# Substitutions in a nanobody against a phage protein

Our target is a phage protein: MKYYHVTPVKNMVAIQKDGLKPETFLAENIELARAFAVLYGWSPYALFEVNISSNAVVISDDHNEEYFKALLKTDSAKCYMTFNDIAKENLTLLGVWEFDRP

Our starting nanobody, numbered sequentially along its chain: QVQLQESGGGLVQAGGSLRLSCAASGRTSSLRDMGWFRQAPGKEREFVAAIVLLIGNTKYVDSVKGRFTISRDNSKNTVYLEMNSLKPEDTAVYYCGAAEVAPEFDYRPSDYDYWGQGTQVTVSS

Here is the predicted structure of the unmutated complex.
């Protein structure tokens, strides 16, 4: 399964070297991941694609799914997390982006 | 520029309650996180609680979980810290901080861009 993680750019090199820690939030799609970066003010942000088994994740309700469904005008805004580290071999850096702040 | 104004501190007996307020003014649309820190005499300023302003997600230091509640009123650009079951160990100057970049994992004073003047909370035994 493909999942998505955003982080402030300052964390990018550490993640590329060491992977992701347990309990890291994973978004079900890129648009949701980018919404987190905007809401947290993470610009520039790094976007990672995470390729792991769906058996390695659990659904997280901590992100307030209904808020994101309304924000993104979509039927689903699921987030997940793992119990274990995610090895760097399962990560693909998709890019680094900026957005204007208000 | 962002200005933060704390209020609500005071003297209270152990087991009592206080509600702190922090009103933000100025260029507040750039803010993403507001939080409370505290500093007891001879100690470093330590994290207490924070809230992500746009979505309301919260974080607390373990020692206040279940006793303190952070909340927001975005229409007033204000965050609140409701403190219940106060202990003498909670005695400190409480500072409001605001950040344009919300912390991800660690909540350090250096992550906050703007600070209020502080409000004294004293819990007598």
């Amino acid at each position: 399964m493909k999942y998505y993680h955003v982080t402030p750019v300052k964390n990018m090199v550490a993640i590329q070297k060491d992977g992701l820690k347990p309990e890291t939030f994973l978004a079900e799609n890129i648009e949701l991941a980018r919404a987190f970066a905007v809401l947290y003010g993470w610009s520039p942000y790094a976007l990672f694609e995470v390729n792991i088994s769906s058996n390695a994740v659990v659904i997280s309700d901590d992100h307030n799914e209904e808020y994101f469904k309304a924000l993104l005008k979509t039927d689903s805004a699921k987030c997940y997390m793992t119990f274990n580290d995610i090895a760097k071999e399962n990560l693909t850096l998709l890019g680094v982006w900026e957005f204007d702040r208000p | 520029q962002v200005q933060l104004q704390e209020s609500g501190g005071g003297l209270v007996q152990a087991g009592g309650s206080l509600r702190l307020s922090c009103a933000a003014s100025g260029r507040t649309s750039s803010l993403r996180d507001m939080g409370w820190f505290r500093q007891a005499p001879g100690k470093e300023r330590e994290f207490v609680a924070a809230i992500v302003l746009l979505i309301g997600n919260t974080k607390y230091v373990d020692s206040v979980k279940g006793r303190f509640t952070i909340s927001r009123d975005n229409s007033k650009n204000t965050v609140y810290l409701e403190m219940n079951s106060l202990k003498p160990e909670d005695t400190a100057v409480y500072y409001c901080g605001a950040a344009e970049v919300a912390p991800e994992f660690d909540y350090r004073p250096s992550d906050y861009d703007y600070w209020g003047q502080g409000t004294q909370v004293t819990v007598s035994s």

Every structure and binding outcome here is computed, not measured.

## Round 1: alanine 102 to phenylalanine

We begin in the binder's CDR3, where Ala102 rests against target Tyr40 and hydrogen bonds through its backbone to Tyr40 and Trp42. Phenylalanine may render the binder far less potent, by prediction, than our reference, the starting design. No reliable pose emerges. With the backbone held this close, a ring probably has no room.

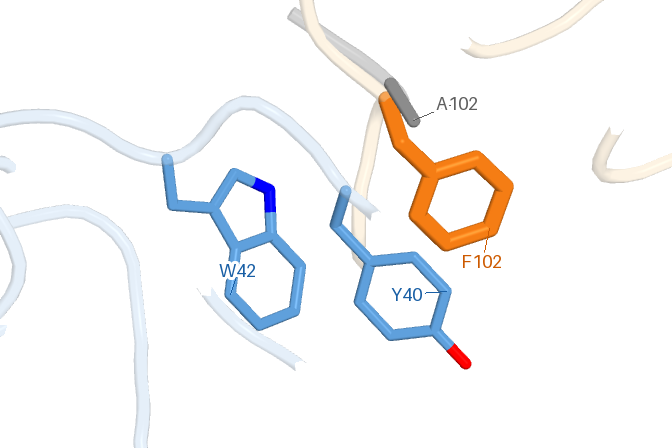
Alanine 102 to phenylalanine beside Tyr40 and Trp42, with the old side chain gray, the new one orange and target residues blue. The close-ups each come from a single predicted structure, whose polar contacts are dashed; the text follows the consensus of the predictions, so the two can differ.

## Round 2: glutamate 104 to asparagine

Further along CDR3, Glu104 hydrogen bonds to target Thr7 and Asn11 and touches Pro8 and Trp42. Asparagine against the reference: predicted worse. Its placement is uncertain, but a shorter side chain may struggle to span those partners.

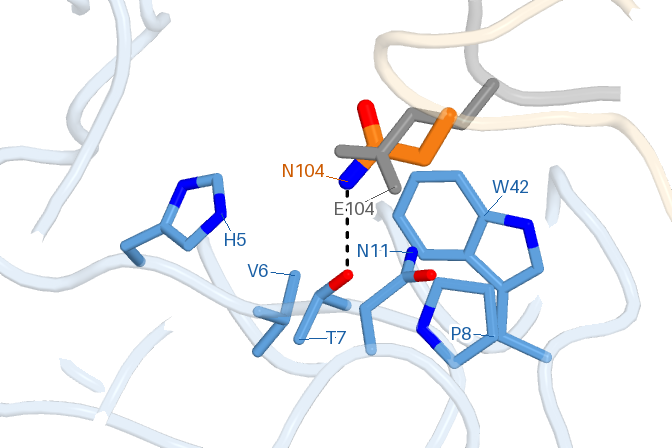
Glutamate 104 to asparagine, with target Thr7, Pro8, Asn11 and Trp42.

## Round 3: alanine 102 to glutamine

Back to the binder's Ala102, bonded to target Tyr40 and Trp42. In the calculations, glutamine appears to compromise binding. We get no dependable pose, and can only suspect that even a flexible side chain crowds this spot.

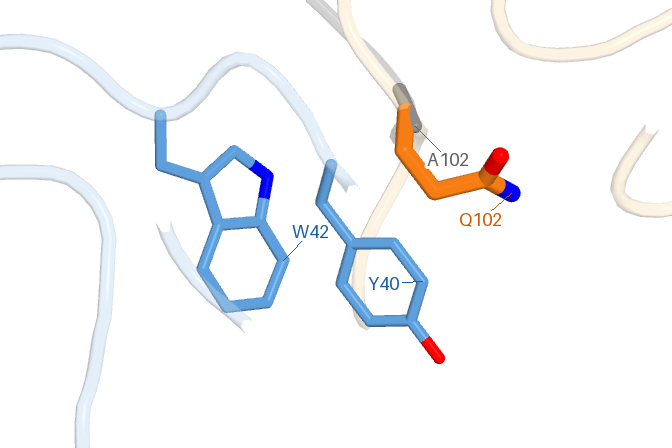
Alanine 102 to glutamine, with target Tyr40 and Trp42.

## Round 4: leucine 54 to valine

Now to CDR2, where Leu54 leans on target Leu39. Valine is predicted to leave the binder about as potent as the reference. It keeps that contact, so a smaller hydrophobic group seems sufficient. Elsewhere, binder Ile55 loses touch with Leu39, and binder Arg108 no longer sits near the like-charged target Lys10. We keep leucine.

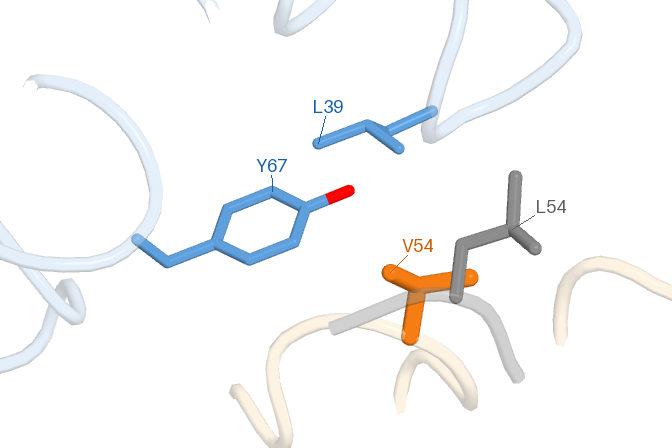
Leucine 54 to valine, with target Leu39 and Tyr67.

## Round 5: isoleucine 55 to arginine

Next door, Ile55 nestles against target Leu39, Tyr67 and Phe68. Arginine versus the reference comes out about equivalent in predicted binding. It reaches instead to target Phe25, Phe36 and Tyr40, with a hydrogen bond to Tyr40 and a salt bridge to Asp62. The Arg108 approach to Lys10 again disappears. The gains plausibly just offset the abandoned packing, and isoleucine stays.

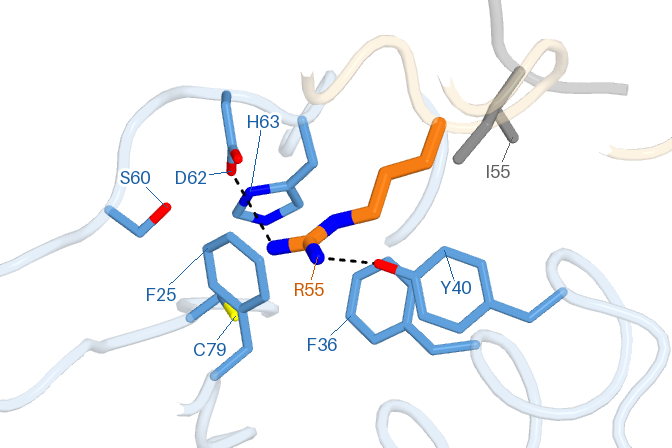
Isoleucine 55 to arginine, with target Phe25, Phe36, Tyr40 and Asp62.

## Round 6: isoleucine 55 to lysine

Take the same isoleucine, on the same three hydrophobic target residues, and try lysine. This substitution appears to weaken predicted binding, and leaves no trustworthy pose. Positive charge alone evidently isn't enough; perhaps lysine cannot match the packing and hydrogen bonding of arginine's flat tip.

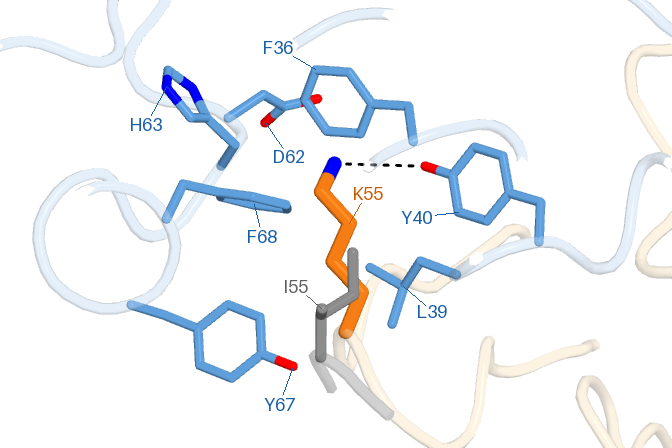
Isoleucine 55 to lysine, with target Leu39, Asp62, Tyr67 and Phe68.

## Round 7: valine 52 to leucine

Also in CDR2, Val52 sits against target Tyr40. Leucine may make the binder less potent than the reference, the prediction says. The complex cannot be placed with confidence. Both residues are hydrophobic, so I would suspect length or branching.

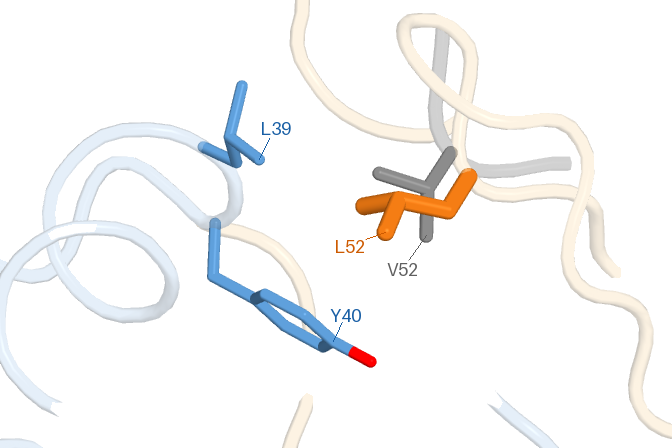
Valine 52 to leucine, with target Leu39 and Tyr40.

## Round 8: glutamate 104 to tyrosine

We return to Glu104, which bonds to target Thr7 and Asn11 beside Pro8 and Trp42. Tyrosine against the reference: predicted better. It hydrogen bonds to target His5 and lies against His5, Thr7, Pro8, Asn11 and Trp42. A broad ring with a polar tip likely fills this site more fully.

Alongside it, binder Phe105 now touches target Lys21, binder Asp106 forms a salt bridge with that lysine, and Arg108 is clear of Lys10. This design becomes our reference.

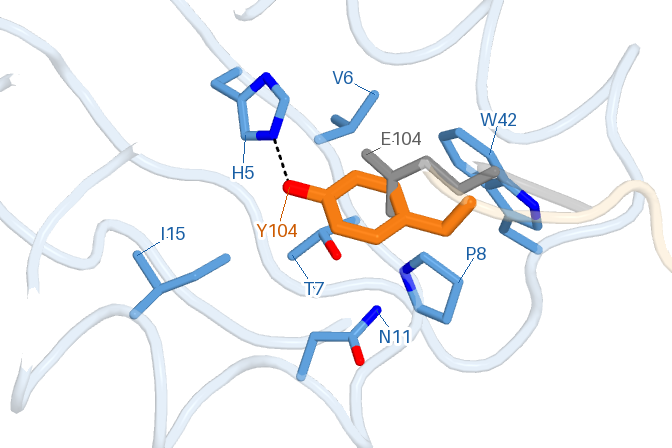
Glutamate 104 to tyrosine, with target His5, Thr7, Pro8, Asn11 and Trp42.

## Round 9: proline 103 to phenylalanine

The binder's Pro103, in CDR3, only grazes target Trp42. By the calculations, phenylalanine appears to compromise binding severely, and no convincing pose results. So faint a contact doesn't explain that. Proline may instead shape the loop for its two neighbours.

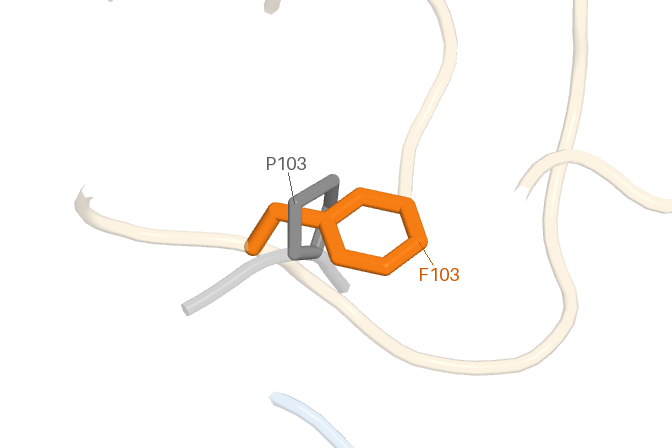
Proline 103 to phenylalanine, laid onto the earlier design's pose, with no target residue close enough to draw.

## Round 10: isoleucine 55 to proline

In the current reference, Ile55 touches target Tyr67 and Phe68. Proline is expected to render the binder more potent. It keeps both aromatic partners, adds contact with target Asn64, and hydrogen bonds to Asn64 through its backbone. Its compact ring may steady CDR2 while preserving the packing that arginine gives up. We carry Pro55 forward with Tyr104.

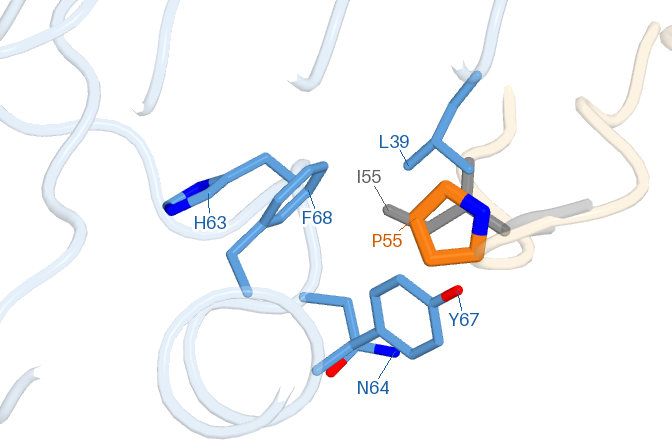
Isoleucine 55 to proline, with target Asn64, Tyr67 and Phe68.

## Round 11: tyrosine 104 to asparagine

The binder's Tyr104 bonds to target His5 and covers the patch around Pro8 and Trp42. Set against the reference, asparagine is predicted to be far worse. Once again it yields no reliable pose, presumably being too small for this site.

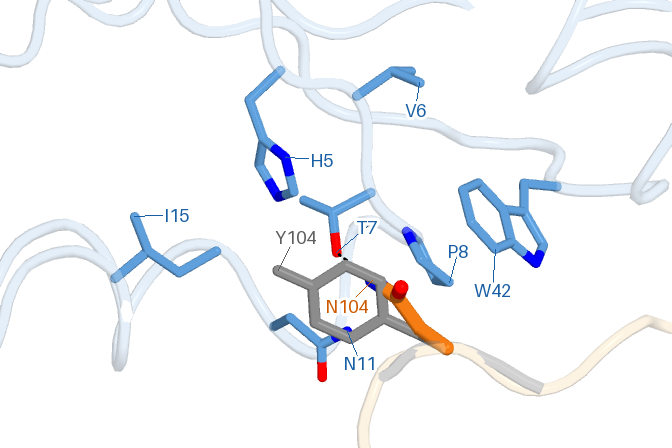
Tyrosine 104 to asparagine, with target His5, Pro8 and Trp42.

## Round 12: proline 103 to phenylalanine

With Pro55 now in place, we revisit binder Pro103 and its light touch on target Trp42. Phenylalanine again appears to damage predicted binding badly, with no credible pose. The repeat is consistent with proline supporting the shape of CDR3.

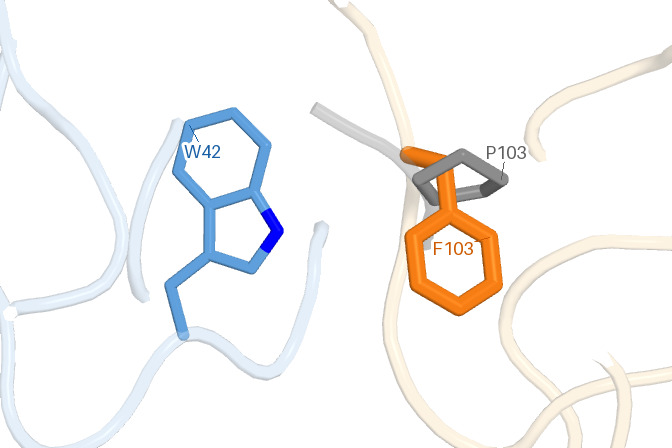
Proline 103 to phenylalanine, laid onto the earlier design's pose, with target Trp42.

## Round 13: alanine 102 to methionine

Ala102 still holds its backbone bonds to target Tyr40 and Trp42. Methionine may leave the binder less potent than the reference, as modelled. Both bonds survive, and it even adds packing on Trp42. But binder Asn57 trades its hydrogen bond to Tyr40 for one to the backbone of target Asp62. Accommodating the longer side chain may shift the interface.

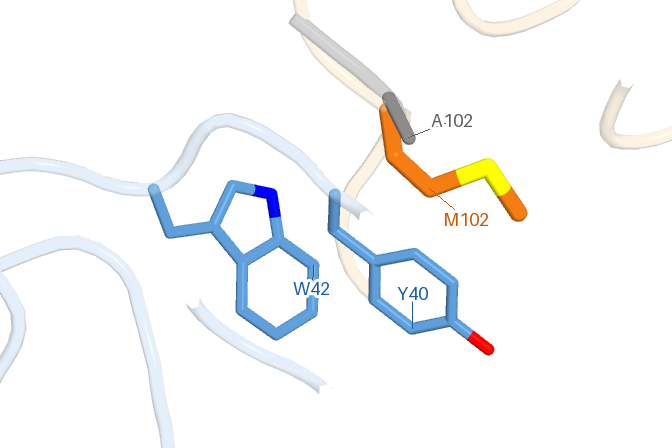
Alanine 102 to methionine, with target Tyr40 and Trp42.

## Round 14: asparagine 57 to tyrosine

Consider that CDR2 residue, Asn57, and its hydrogen bond to target Tyr40. Tyrosine against the reference: predicted much worse. The ring finds target Phe25 and Asp62, but the hydrogen bond is gone, and the new packing apparently cannot replace it.

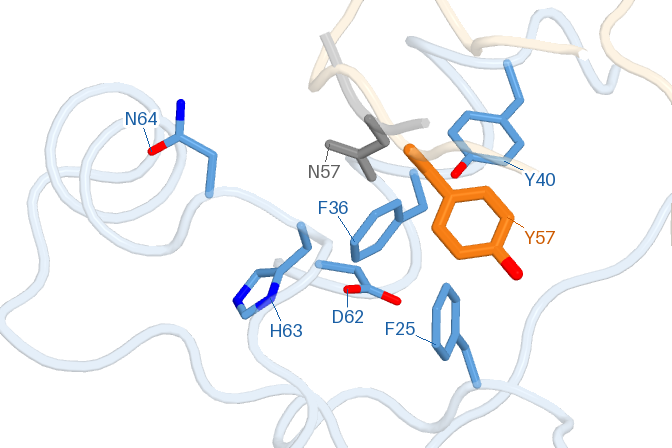
Asparagine 57 to tyrosine, with target Phe25, Tyr40 and Asp62.

## Round 15: alanine 102 to tryptophan

Now we put tryptophan in place of Ala102, against target Tyr40 and Trp42. This appears to cut computed binding sharply, and the pose is unresolved. All four larger residues lose here, the rigid aromatics most, which suggests a tight space.

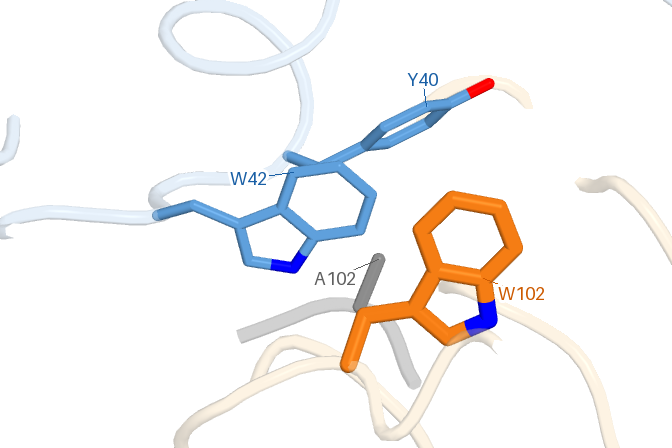
Alanine 102 to tryptophan, with target Tyr40 and Trp42.

## Round 16: tyrosine 104 to serine

Recall that binder Tyr104 spans target His5, Thr7, Pro8, Asn11 and Trp42. Serine is predicted to render the binder far less potent than the reference. It touches Pro8 and Trp42 and hydrogen bonds to Asn11, but loses His5 and Thr7. A hydroxyl seems insufficient without the ring's reach and surface.

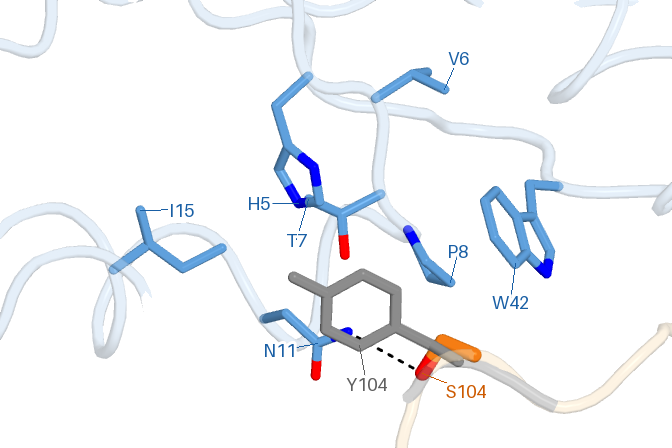
Tyrosine 104 to serine, with target His5, Thr7, Pro8, Asn11 and Trp42.

## Round 17: arginine 32 to leucine

In CDR1, Arg32 hydrogen bonds to the backbone of target Leu39 and touches the target's Tyr40, Gly41 and Pro102. Leucine versus the reference comes out far better in predicted binding. It settles against target Tyr40 and Arg101. Binder Pro55 also gains contact with Leu39, and Asn57 a hydrogen bond to the backbone of target Asn64.

Removing a positive charge near the target's Arg101 may help, as may a hydrophobic partner for Tyr40. We keep this substitution.

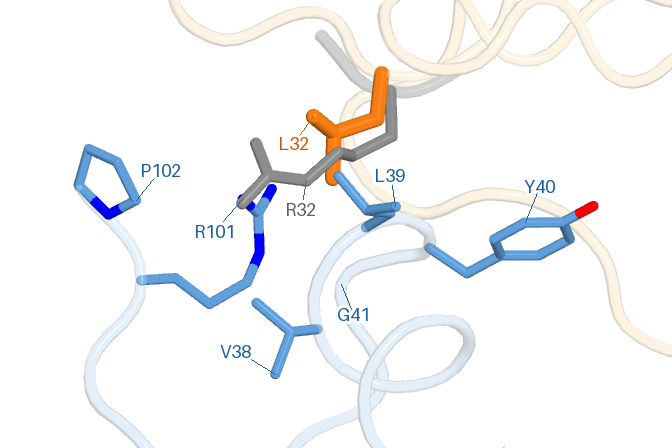
Arginine 32 to leucine, with target Leu39, Tyr40, Gly41, Arg101 and Pro102.

## What this target wants

Our best design combines Leu32, Pro55 and Tyr104. It is predicted to bind far better than the start, with a confidently modelled interface.

Its sequence: QVQLQESGGGLVQAGGSLRLSCAASGRTSSLLDMGWFRQAPGKEREFVAAIVLLPGNTKYVDSVKGRFTISRDNSKNTVYLEMNSLKPEDTAVYYCGAAEVAPYFDYRPSDYDYWGQGTQVTVSS

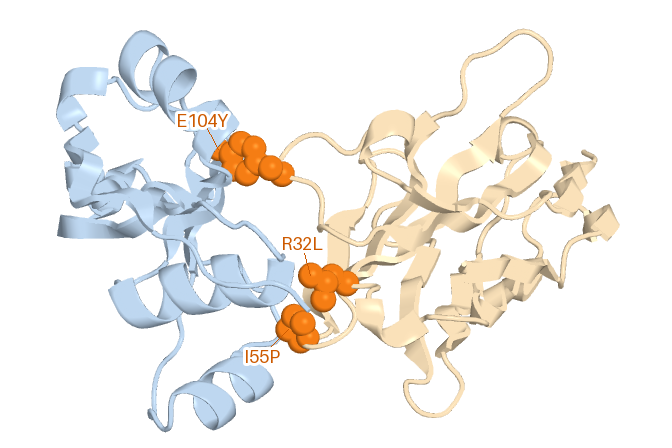
The final complex, with the target pale blue, the binder pale orange and side chains that differ from the start as orange spheres.

The predictions favor a binder that surrounds target Tyr40, using hydrophobic Leu32 and Val52, a hydrogen bond from Asn57, and a small Ala102 whose backbone bonds to Tyr40 and Trp42. In CDR2, they accept leucine or valine at 54 against target Leu39, and prefer proline at 55 against Asn64, Tyr67 and Phe68. In CDR3, they favor proline at 103 and a large, polar-tipped ring at 104 that reaches target His5, while binder Phe105 and Asp106 engage target Lys21.

They argue against arginine at 32, leucine at 52, lysine at 55, tyrosine at 57, phenylalanine at 103 and short polar residues at 104. At 102, they consistently favor keeping the side chain small.